# Editing a nanobody against a surface-adhesin E family protein

The target is a surface-adhesin E family protein from Noviherbaspirillum humi.

Target sequence: MKKALLPNEKLLLIAVFATAPAWASWTQVATHDAADVYVDLATVESVGNSKQLWMLANFKERGQGGELSLRSHIEIDCSQHATRQLKGFGHDEAMGKGQMMFSVFKPGDWKEIEGTTGDAVMKVVCSS

Starting nanobody, numbered sequentially rather than by an antibody scheme: QVQLVESGGGLVQPGGSLRLSCVDSRSISGYYQMNWYRQAPGKERELVAALYSNGNTNYADSVKGRFTISRDNAKNTVYLQMRDLKPEDTAVYYCNLRDFDFAIDPPWGQGTQVTVSS

A model of the two together, with the target as the first chain:
Amino acid sequence: MKKALLPNEKLLLIAVFATAPAWASWTQVATHDAADVYVDLATVESVGNSKQLWMLANFKERGQGGELSLRSHIEIDCSQHATRQLKGFGHDEAMGKGQMMFSVFKPGDWKEIEGTTGDAVMKVVCSS
Amino acid sequence: QVQLVESGGGLVQPGGSLRLSCVDSRSISGYYQMNWYRQAPGKERELVAALYSNGNTNYADSVKGRFTISRDNAKNTVYLQMRDLKPEDTAVYYCNLRDFDFAIDPPWGQGTQVTVSS
């Protein structure tokens, strides 16, 4: 009784994850001396009575923590004129690129929106 | 609205020490940058020390080696330990805490007075 010896086939299980690139589509909504401020309009979602979205600050000078840009997931209450961060990331290159230098995952407290940058963001996001 | 309370200032002799405290009405673990500034009479407010959420620090040259910034998240407090105080350190000291919400400029507290008299 002859058993056929099959070669040990190393099936390279290539899990080809055909993911479309998740492109952030940054729209500039404000500029000031220290940074340009962007919103990813494709990420705007209604969550209860609030809006959630991604923002980016592109610094004109490297921060002392090594950052050139910050990405933040924020929540805006359009009726209360209030905002809070949900999480944020500091990056060592512009436009949220490069190495992540630091992160914060703890949601912040609600804060009243009172500045010209905040007004510009609300105008784009709340559009009422 | 977020409210900051600075404390621990006072009158001290040259060479003395003080520890300033900055207590936020809410949690401080959400800030990525925690700063101490000071303003002497007739001068602009200047950065003294910065602490980042990754633990990096930066100090003004005039205080390097004498001042130490730190935090205690459990006590919701940012500290400035000042040693070897000099008359030039006389100022109102402010903390200023930054989060990732660029829609809001961080508010200023009332500050705490440090007076170093020779």
């Amino acid at each position: 009784m002859k058993k056929a010896l099959l070669p040990n086939e190393k099936l390279l299980l290539i899990a080809v994850f055909a993911t479309a690139p998740a492109w952030a589509s940054w729209t500039q909504v404000a500029t000031h001396d220290a940074a340009d401020v962007y919103v990813d309009l494709a990420t705007v979602e209604s969550v209860g009575n609030s809006k959630q979205l991604w923002m980016l600050a592109n610094f004109k000078e490297r921060g002392q923590g090594g950052e050139l840009s910050l990405r933040s997931h924020i929540e805006i209450d359009c009726s209360q004129h209030a905002t809070r961060q949900l999480k944020g990331f500091g990056h060592d290159e512009a436009m949220g690129k490069g190495q992540m230098m630091f992160s914060v995952f703890k949601p912040g407290d609600w804060k009243e929106i009172e500045g010209t940058t905040g007004d510009a963001v609300m105008k784009v996001v709340c559009s009422s | 609205q977020v409210q900051l309370v600075e404390s621990g200032g006072g009158l001290v002799q040259p060479g003395g020490s003080l520890r300033l405290s900055c207590v936020d009405s809410r949690s401080i673990s959400g800030y990525y940058q925690m700063n101490w500034y000071r303003q002497a009479p007739g001068k602009e407010r200047e950065l003294v020390a910065a602490l980042y959420s990754n633990g990096n620090t930066n100090y003004a040259d005039s205080v390097k080696g004498r001042f130490t910034i730190s935090r205690d998240n459990a006590k919701n407090t940012v500290y400035l330990q000042m040693r070897d105080l000099k008359p030039e350190d006389t100022a109102v000291y402010y903390c200023n805490l930054r989060d990732f919400d660029f829609a809001i400029d961080p508010p200023w507290g009332q500050g705490t007075q440090v007076t170093v008299s020779s």

All structures and binding effects here are computed, and would need experiments to confirm them.

## CDR1 and the CDR3 tip

What do S27D+D99S+I104L do to the starting nanobody? The predicted effect is neutral, so the start remains the template, the best design so far on which each candidate is built. D27 turns a hydrogen bond to target K106 into a salt bridge, while S99 gives up the bridge to target K111. Position 104 moves from around target T83 and K111 to H32 and A35. Gains and losses may cancel.

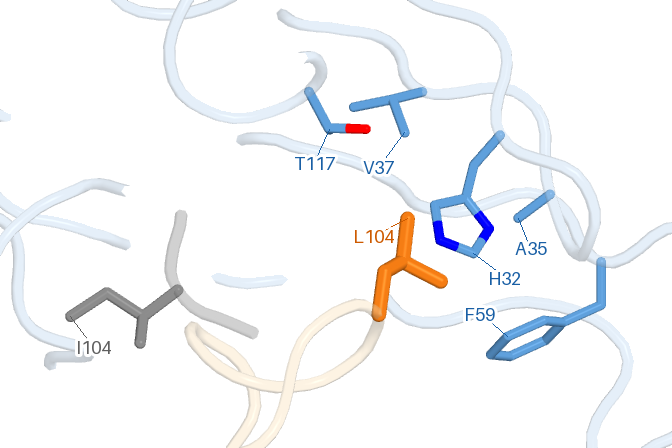
I104L near target H32, A35 and T117, with the old binder overlaid on the new pose, the old side chain gray, the new one orange and the target blue. In every panel, a dashed line is a polar contact in that particular model; only those that persist from model to model count as bonds in the text.

How does G30Q+F102P fare? It is predicted to stabilize the complex and becomes the template. Glycine's backbone bond to target Q85 gives way to a glutamine that bonds to the backbone of target D109 and rests against K111. Binder position 102 leaves target A57, F59 and L70 for M55 and S72. Proline may also stiffen CDR3, but neither edit can be credited alone.

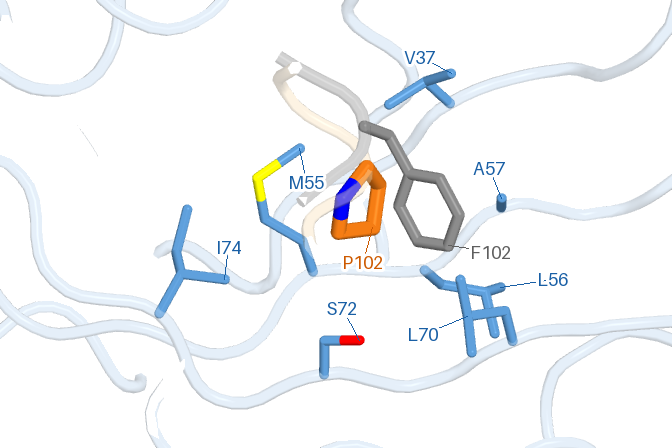
Binder edit F102P among target M55, A57, L70 and S72.

## Around the three loops

What happens with Y52I+P102I? The predicted effect is strongly negative, and no reliable bound arrangement emerges. In the template, Y52 hydrogen-bonds to the backbone of target Q64 and G65, which an isoleucine side chain cannot do. Replacing P102 also removes a backbone constraint beside target M55 and S72. Either change could be responsible.

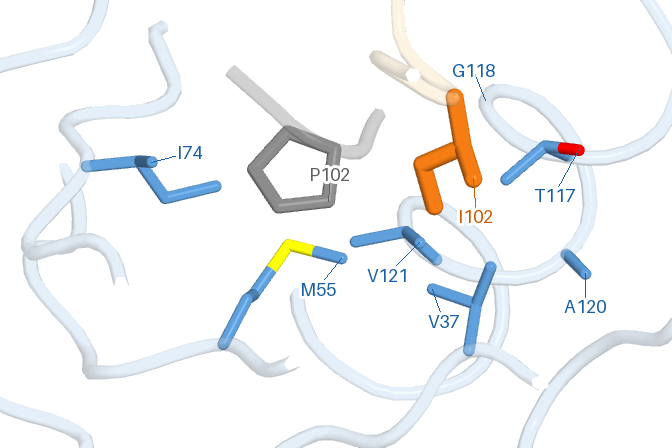
P102I laid onto the earlier pose, near target M55, I74 and V121.

And R26F+S27T in CDR1? This candidate is predicted to destabilize the complex severely, and cannot be placed on the target with confidence. R26 lies against target D109 and K111 in the template, and the S27 backbone bonds to D109. The lost charge or threonine's extra branch might disturb this stretch, though there are no new contacts to check.

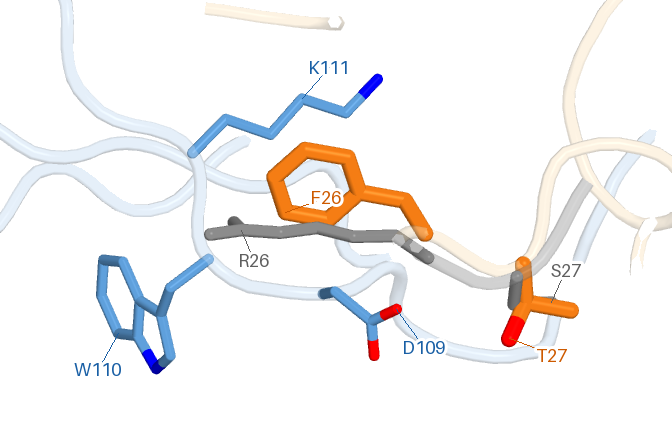
R26F+S27T laid onto the earlier pose, beside target D109, W110 and K111.

What comes of adding charges with Q30R+A103D? Predicted stability is about the same, and the template stays. R30 exchanges the bond to target D109 for a backbone bond to Q85. D103 loses alanine's packing against target M55 and its backbone bond to G118. Binder Y32 gains a hydrogen bond to target E67, which may partly compensate.

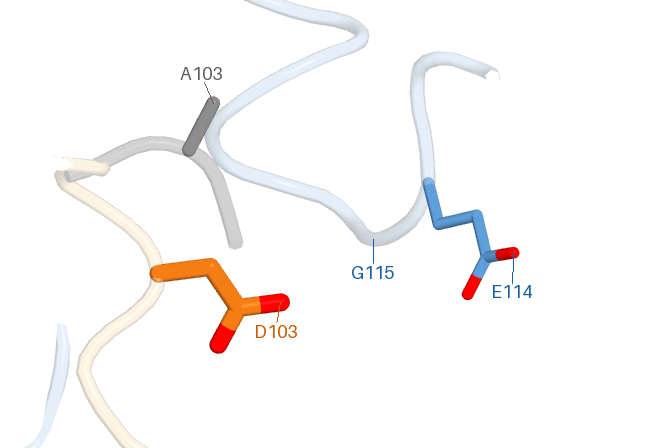
A103D near target E114 and G115, with the old binder overlaid on the new pose.

Where does M34A+Y52N lead? The predicted effect is positive, and both edits carry forward. The smaller N52 gives up tyrosine's bonds to the target backbone and sits against target G65 and F102. Position 34 has no lasting target contact before or after, so any contribution is probably indirect. Elsewhere, binder Q3 and S27 gain hydrogen bonds to target E114 and D109, respectively, suggesting a subtle resettling.

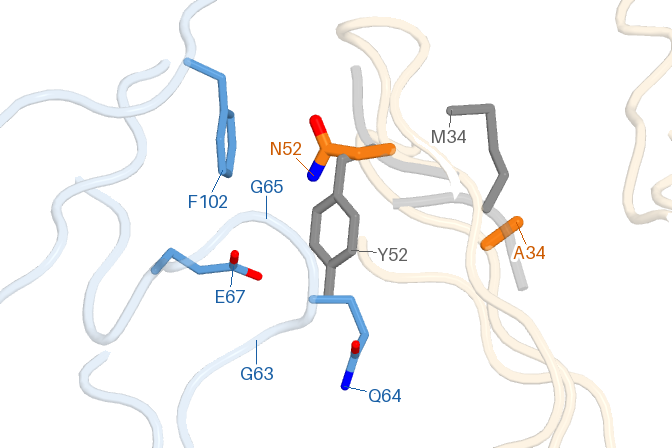
M34A+Y52N with target Q64, G65, E67 and F102.

## CDR3 and its CDR1 neighbours

Do the conservative edits D101N+I104L matter? They leave predicted stability essentially unchanged and are not kept. N101 retains the hydrogen bond to target T83 and the contact with I74, but loses the bond to the R84 backbone. L104 meets target T83 and K111 just as isoleucine does. The charge at binder position 101 appears dispensable here.

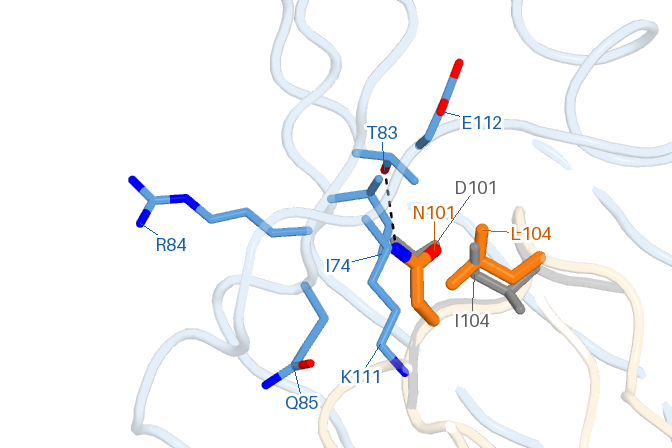
D101N+I104L beside target I74, T83, R84 and K111.

What about R98I+F100W? The pair is predicted to destabilize the complex. Tryptophan keeps phenylalanine's partners, including target L70, F102 and V104, so its larger ring finds nothing new. Isoleucine cannot form the salt bridge that R98 makes with target E67, and binder S27 loses its hold on target D109. Those polar losses are a plausible cause, although the bulkier ring may contribute.

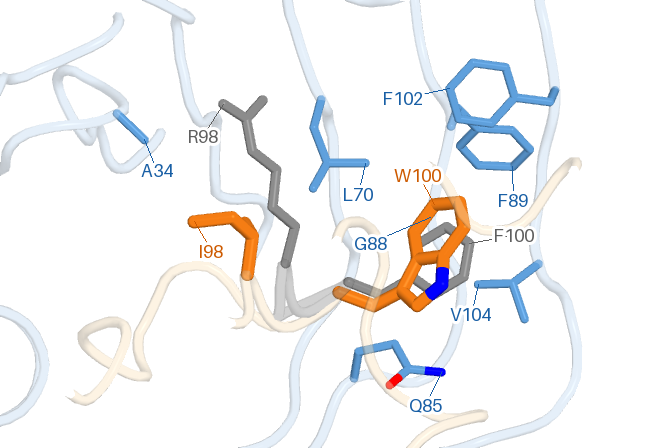
R98I+F100W with target A34, L70, Q85, F102 and V104.

How does the interface respond to S27N+F100Y? The predicted effect is negative. N27 only grazes target D109, where serine makes a hydrogen bond. Y100 keeps its backbone bond to target S72 and still meets Q85 and V104, but comes away from L70, G88, F102 and S103. A hydroxyl may suit this largely nonpolar patch poorly, because burying it without a partner costs energy.

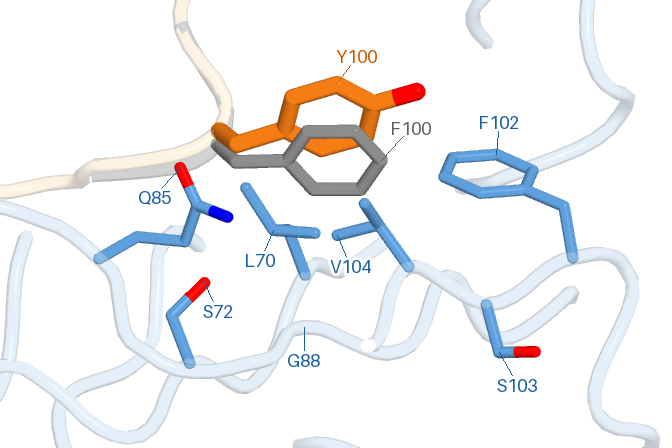
F100Y among target L70, S72, Q85, F102 and V104.

What if the edits are F100V+D105N? They are predicted to destabilize the complex greatly, leaving no trustworthy pose. Valine is probably too short to span the surface that F100 covers between target L70, Q85 and V104. However, the template's D105 hydrogen-bonds to target T116 and T117, and neutralizing it could matter too.

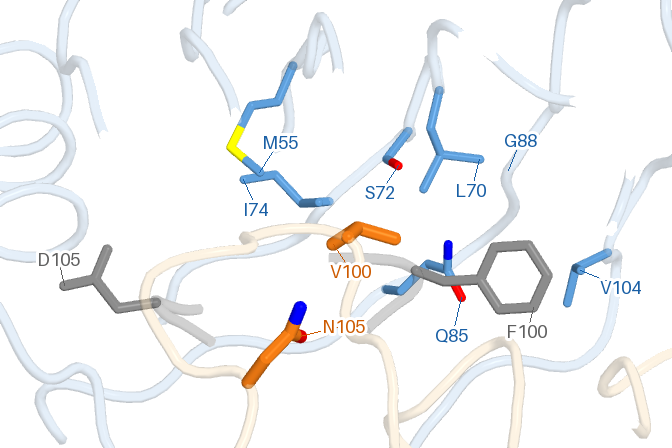
F100V+D105N with target M55, L70, S72, Q85 and V104.

What do R98W+P106T do at the ends of CDR3? Their predicted effect is strongly negative. W98 finds target F59 but sacrifices the salt bridge to E67, while T106 scarcely reaches target H32, against which proline rests. Both candidates that replace R98 lose that bridge and binder S27's bond to target D109. This hints that arginine helps position the loops, though it is never edited alone.

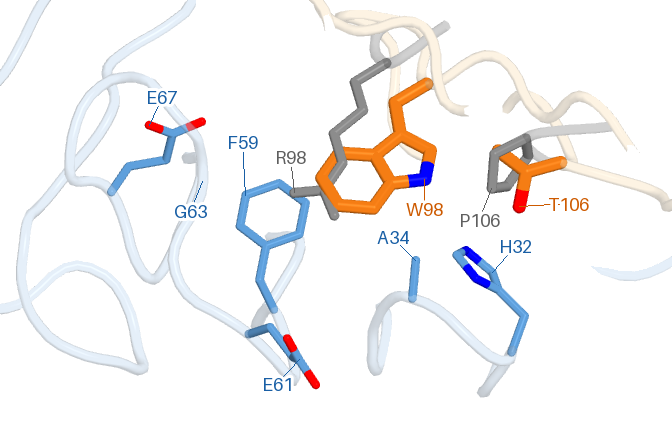
R98W+P106T near target H32, F59 and E67.

Does Y31F+Y32S change the picture? The predicted effect is roughly neutral, so the template stands. F31 lacks the hydroxyl to bond with target K111, and S32 no longer reaches target E67, L70 or F102. Binder N52 and R98 pick up contacts with target Q64 and F59, respectively, but the contacts do not clearly explain why such losses are tolerated.

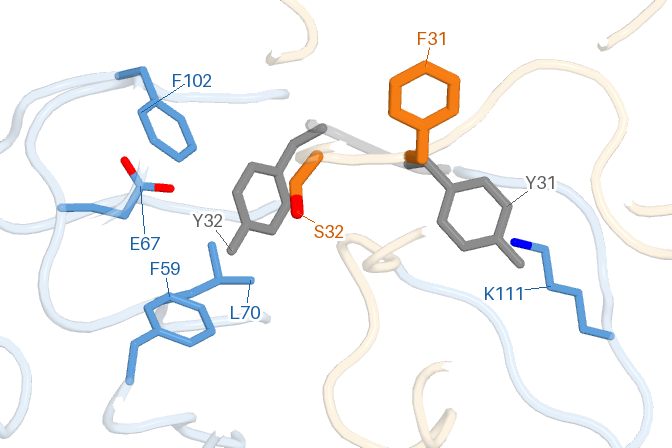
Y31F+Y32S with target E67, L70, F102 and K111.

How does tyrosine behave in the combination F100Y+P106S? This candidate is predicted to destabilize the complex sharply. The pose shifts, taking Y100 away from target L70, F102 and V104 toward M55, I74 and K111. S106 loses proline's contact with target H32. A more polar ring and a more flexible loop may together unseat CDR3.

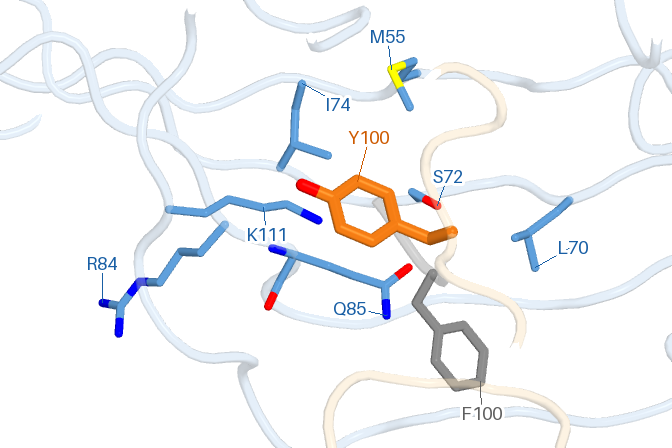
F100Y among target M55, L70, I74, Q85 and K111.

What follows from S29Y+F100Y+D101E? The predicted effect is large and negative, with no dependable pose to inspect. Each edit enlarges a residue that already touches the target: S29 bonds to target D109, F100 covers the patch around target L70, and D101 bonds to target T83 and R84. Crowding is a reasonable guess, but the cause cannot be isolated.

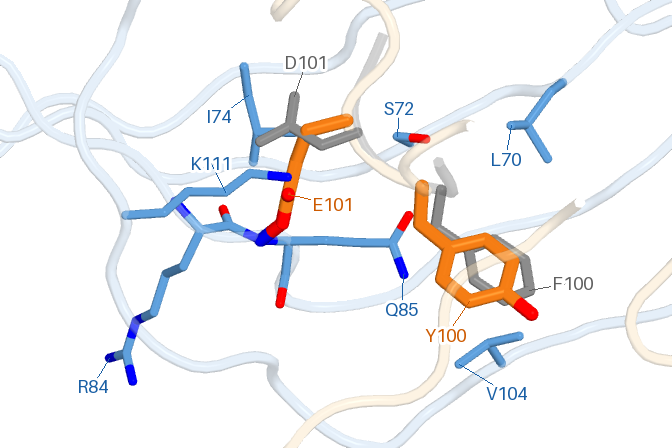
F100Y+D101E near target L70, I74, R84, Q85 and V104.

## The CDR1 edge and the far side of CDR3

What is the result of R26Y+D101G+I104L? Together they are predicted to stabilize the complex, and this candidate becomes the template. The pose shifts, and Y26 lies against target D109 and K111, whereas arginine by now only brushes E112. G101 surrenders its bonds to target T83 and R84. Position 104 leaves target T83 and K111 for H32 and T117, adding a backbone bond to T117. Glycine may let the loop settle differently, which could explain why the earlier candidates containing I104L show no gain.

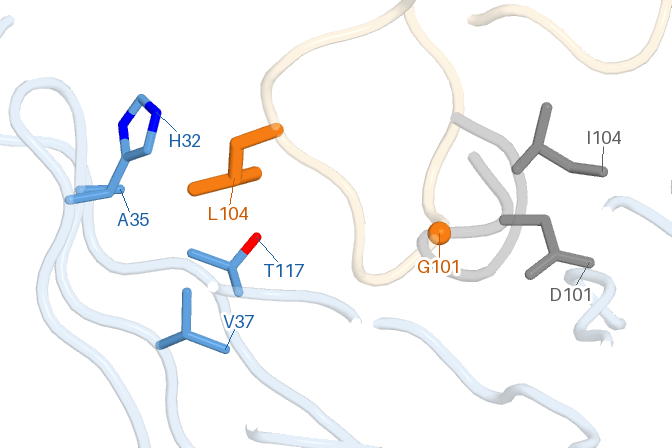
D101G+I104L near target H32, A35, V37 and T117, with the old binder overlaid on the new pose.

What if Y26R+L104I restores those residues while G101 stays? The predicted effect is negative. R26 touches the same target residues as tyrosine, and I104 even adds target A35 and V37, although binder Y31 loses its bond to target K111. The contacts offer little explanation. Still, the comparison suggests that Y26, L104 or both contribute when G101 is present.

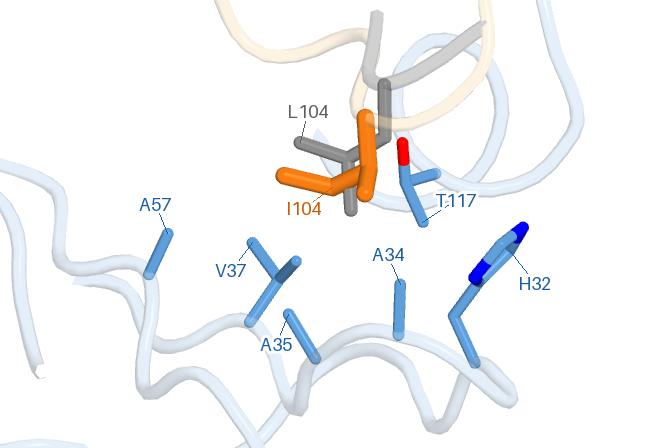
L104I beside target H32, A35, V37 and T117.

## CDR2 and the surrounding loops

How does a return to the starting residues with Q30G+N52Y+P102F turn out? It is predicted to destabilize the complex substantially. G30 loses glutamine's bonds to target D109, and binder F102 loses proline's contacts with target M55 and I74 and its backbone bond to T117. Y52 gains bonds around target Q64, G65 and E67, yet nearby binder Q33, A50 and N54 lose contacts. A richer network at one residue need not help the whole interface.

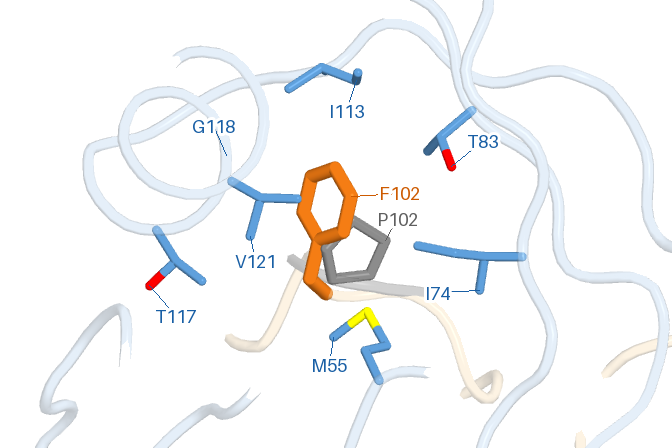
Binder edit P102F among target M55, I74, T83, T117 and V121.

What do the charges in S53D+P107K bring? The predicted effect is strongly negative. Serine only skims target F102, S103 and V104, and aspartate skims V104 alone. K107 brushes target E114, where proline has no steady contact. These small local changes explain little, though binder Y26, N54 and N58 lose contacts elsewhere. A charge beside a nonpolar patch, or a CDR3 loosened by losing proline, may be the cost.

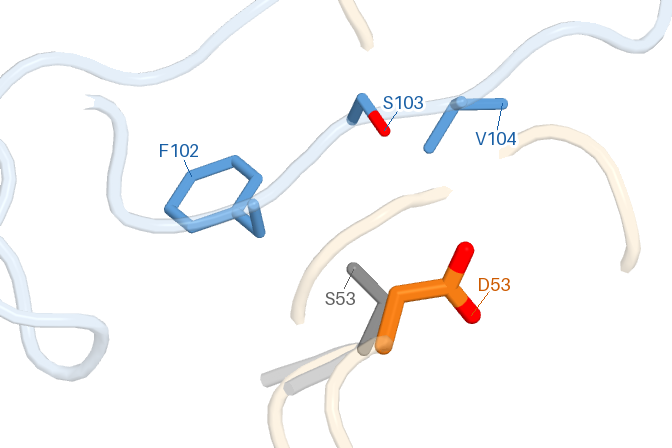
S53D beside target F102, S103 and V104.

## What this target wants from a binder

The best design carries R26Y+G30Q+M34A+Y52N+D101G+F102P+I104L. It is predicted to form a far more stable complex than the start, with a confidently modelled interface.

Final sequence: QVQLVESGGGLVQPGGSLRLSCVDSYSISQYYQANWYRQAPGKERELVAALNSNGNTNYADSVKGRFTISRDNAKNTVYLQMRDLKPEDTAVYYCNLRDFGPALDPPWGQGTQVTVSS

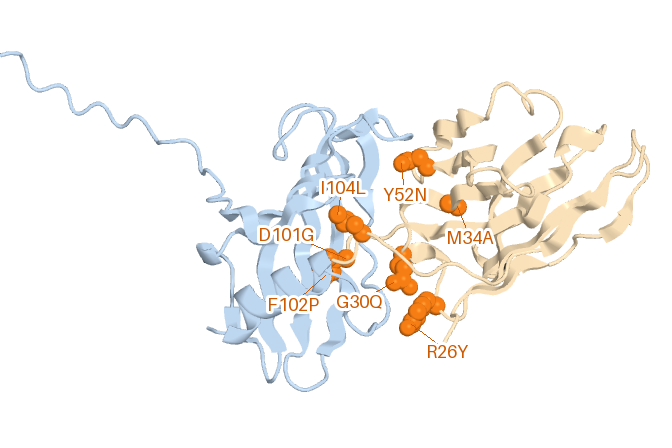
The whole final complex, with the target pale blue, the binder pale orange and side chains that differ from the start as orange spheres.

The predictions favor phenylalanine at binder position 100, with its ring against target L70, F102 and V104 and its backbone bonded to target S72 and Q85. Next to it they favor a flexible G101, a compact P102 against target M55, I74 and V121, and a nonpolar L104 beside target H32 and T117. Because these edits arrive in groups, the support is for the combination.

Around that core, the favored CDR1 sets an aromatic Y26 against target D109 and K111 and offers D109 a hydrogen-bonding Q30, while binder D99 pairs with target K111. In CDR2, a small polar N52 sits by target G65 and F102. The binder's tyrosines at 31 and 32 appear more negotiable.

The predictions argue against tyrosine, tryptophan or valine at binder position 100, hydrophobic replacements for R98, and removing the prolines at 102, 106 or 107. Aspartate at 53 also deserves caution. Each of these appears only alongside other edits, so they are best treated as risks whose individual costs remain unknown.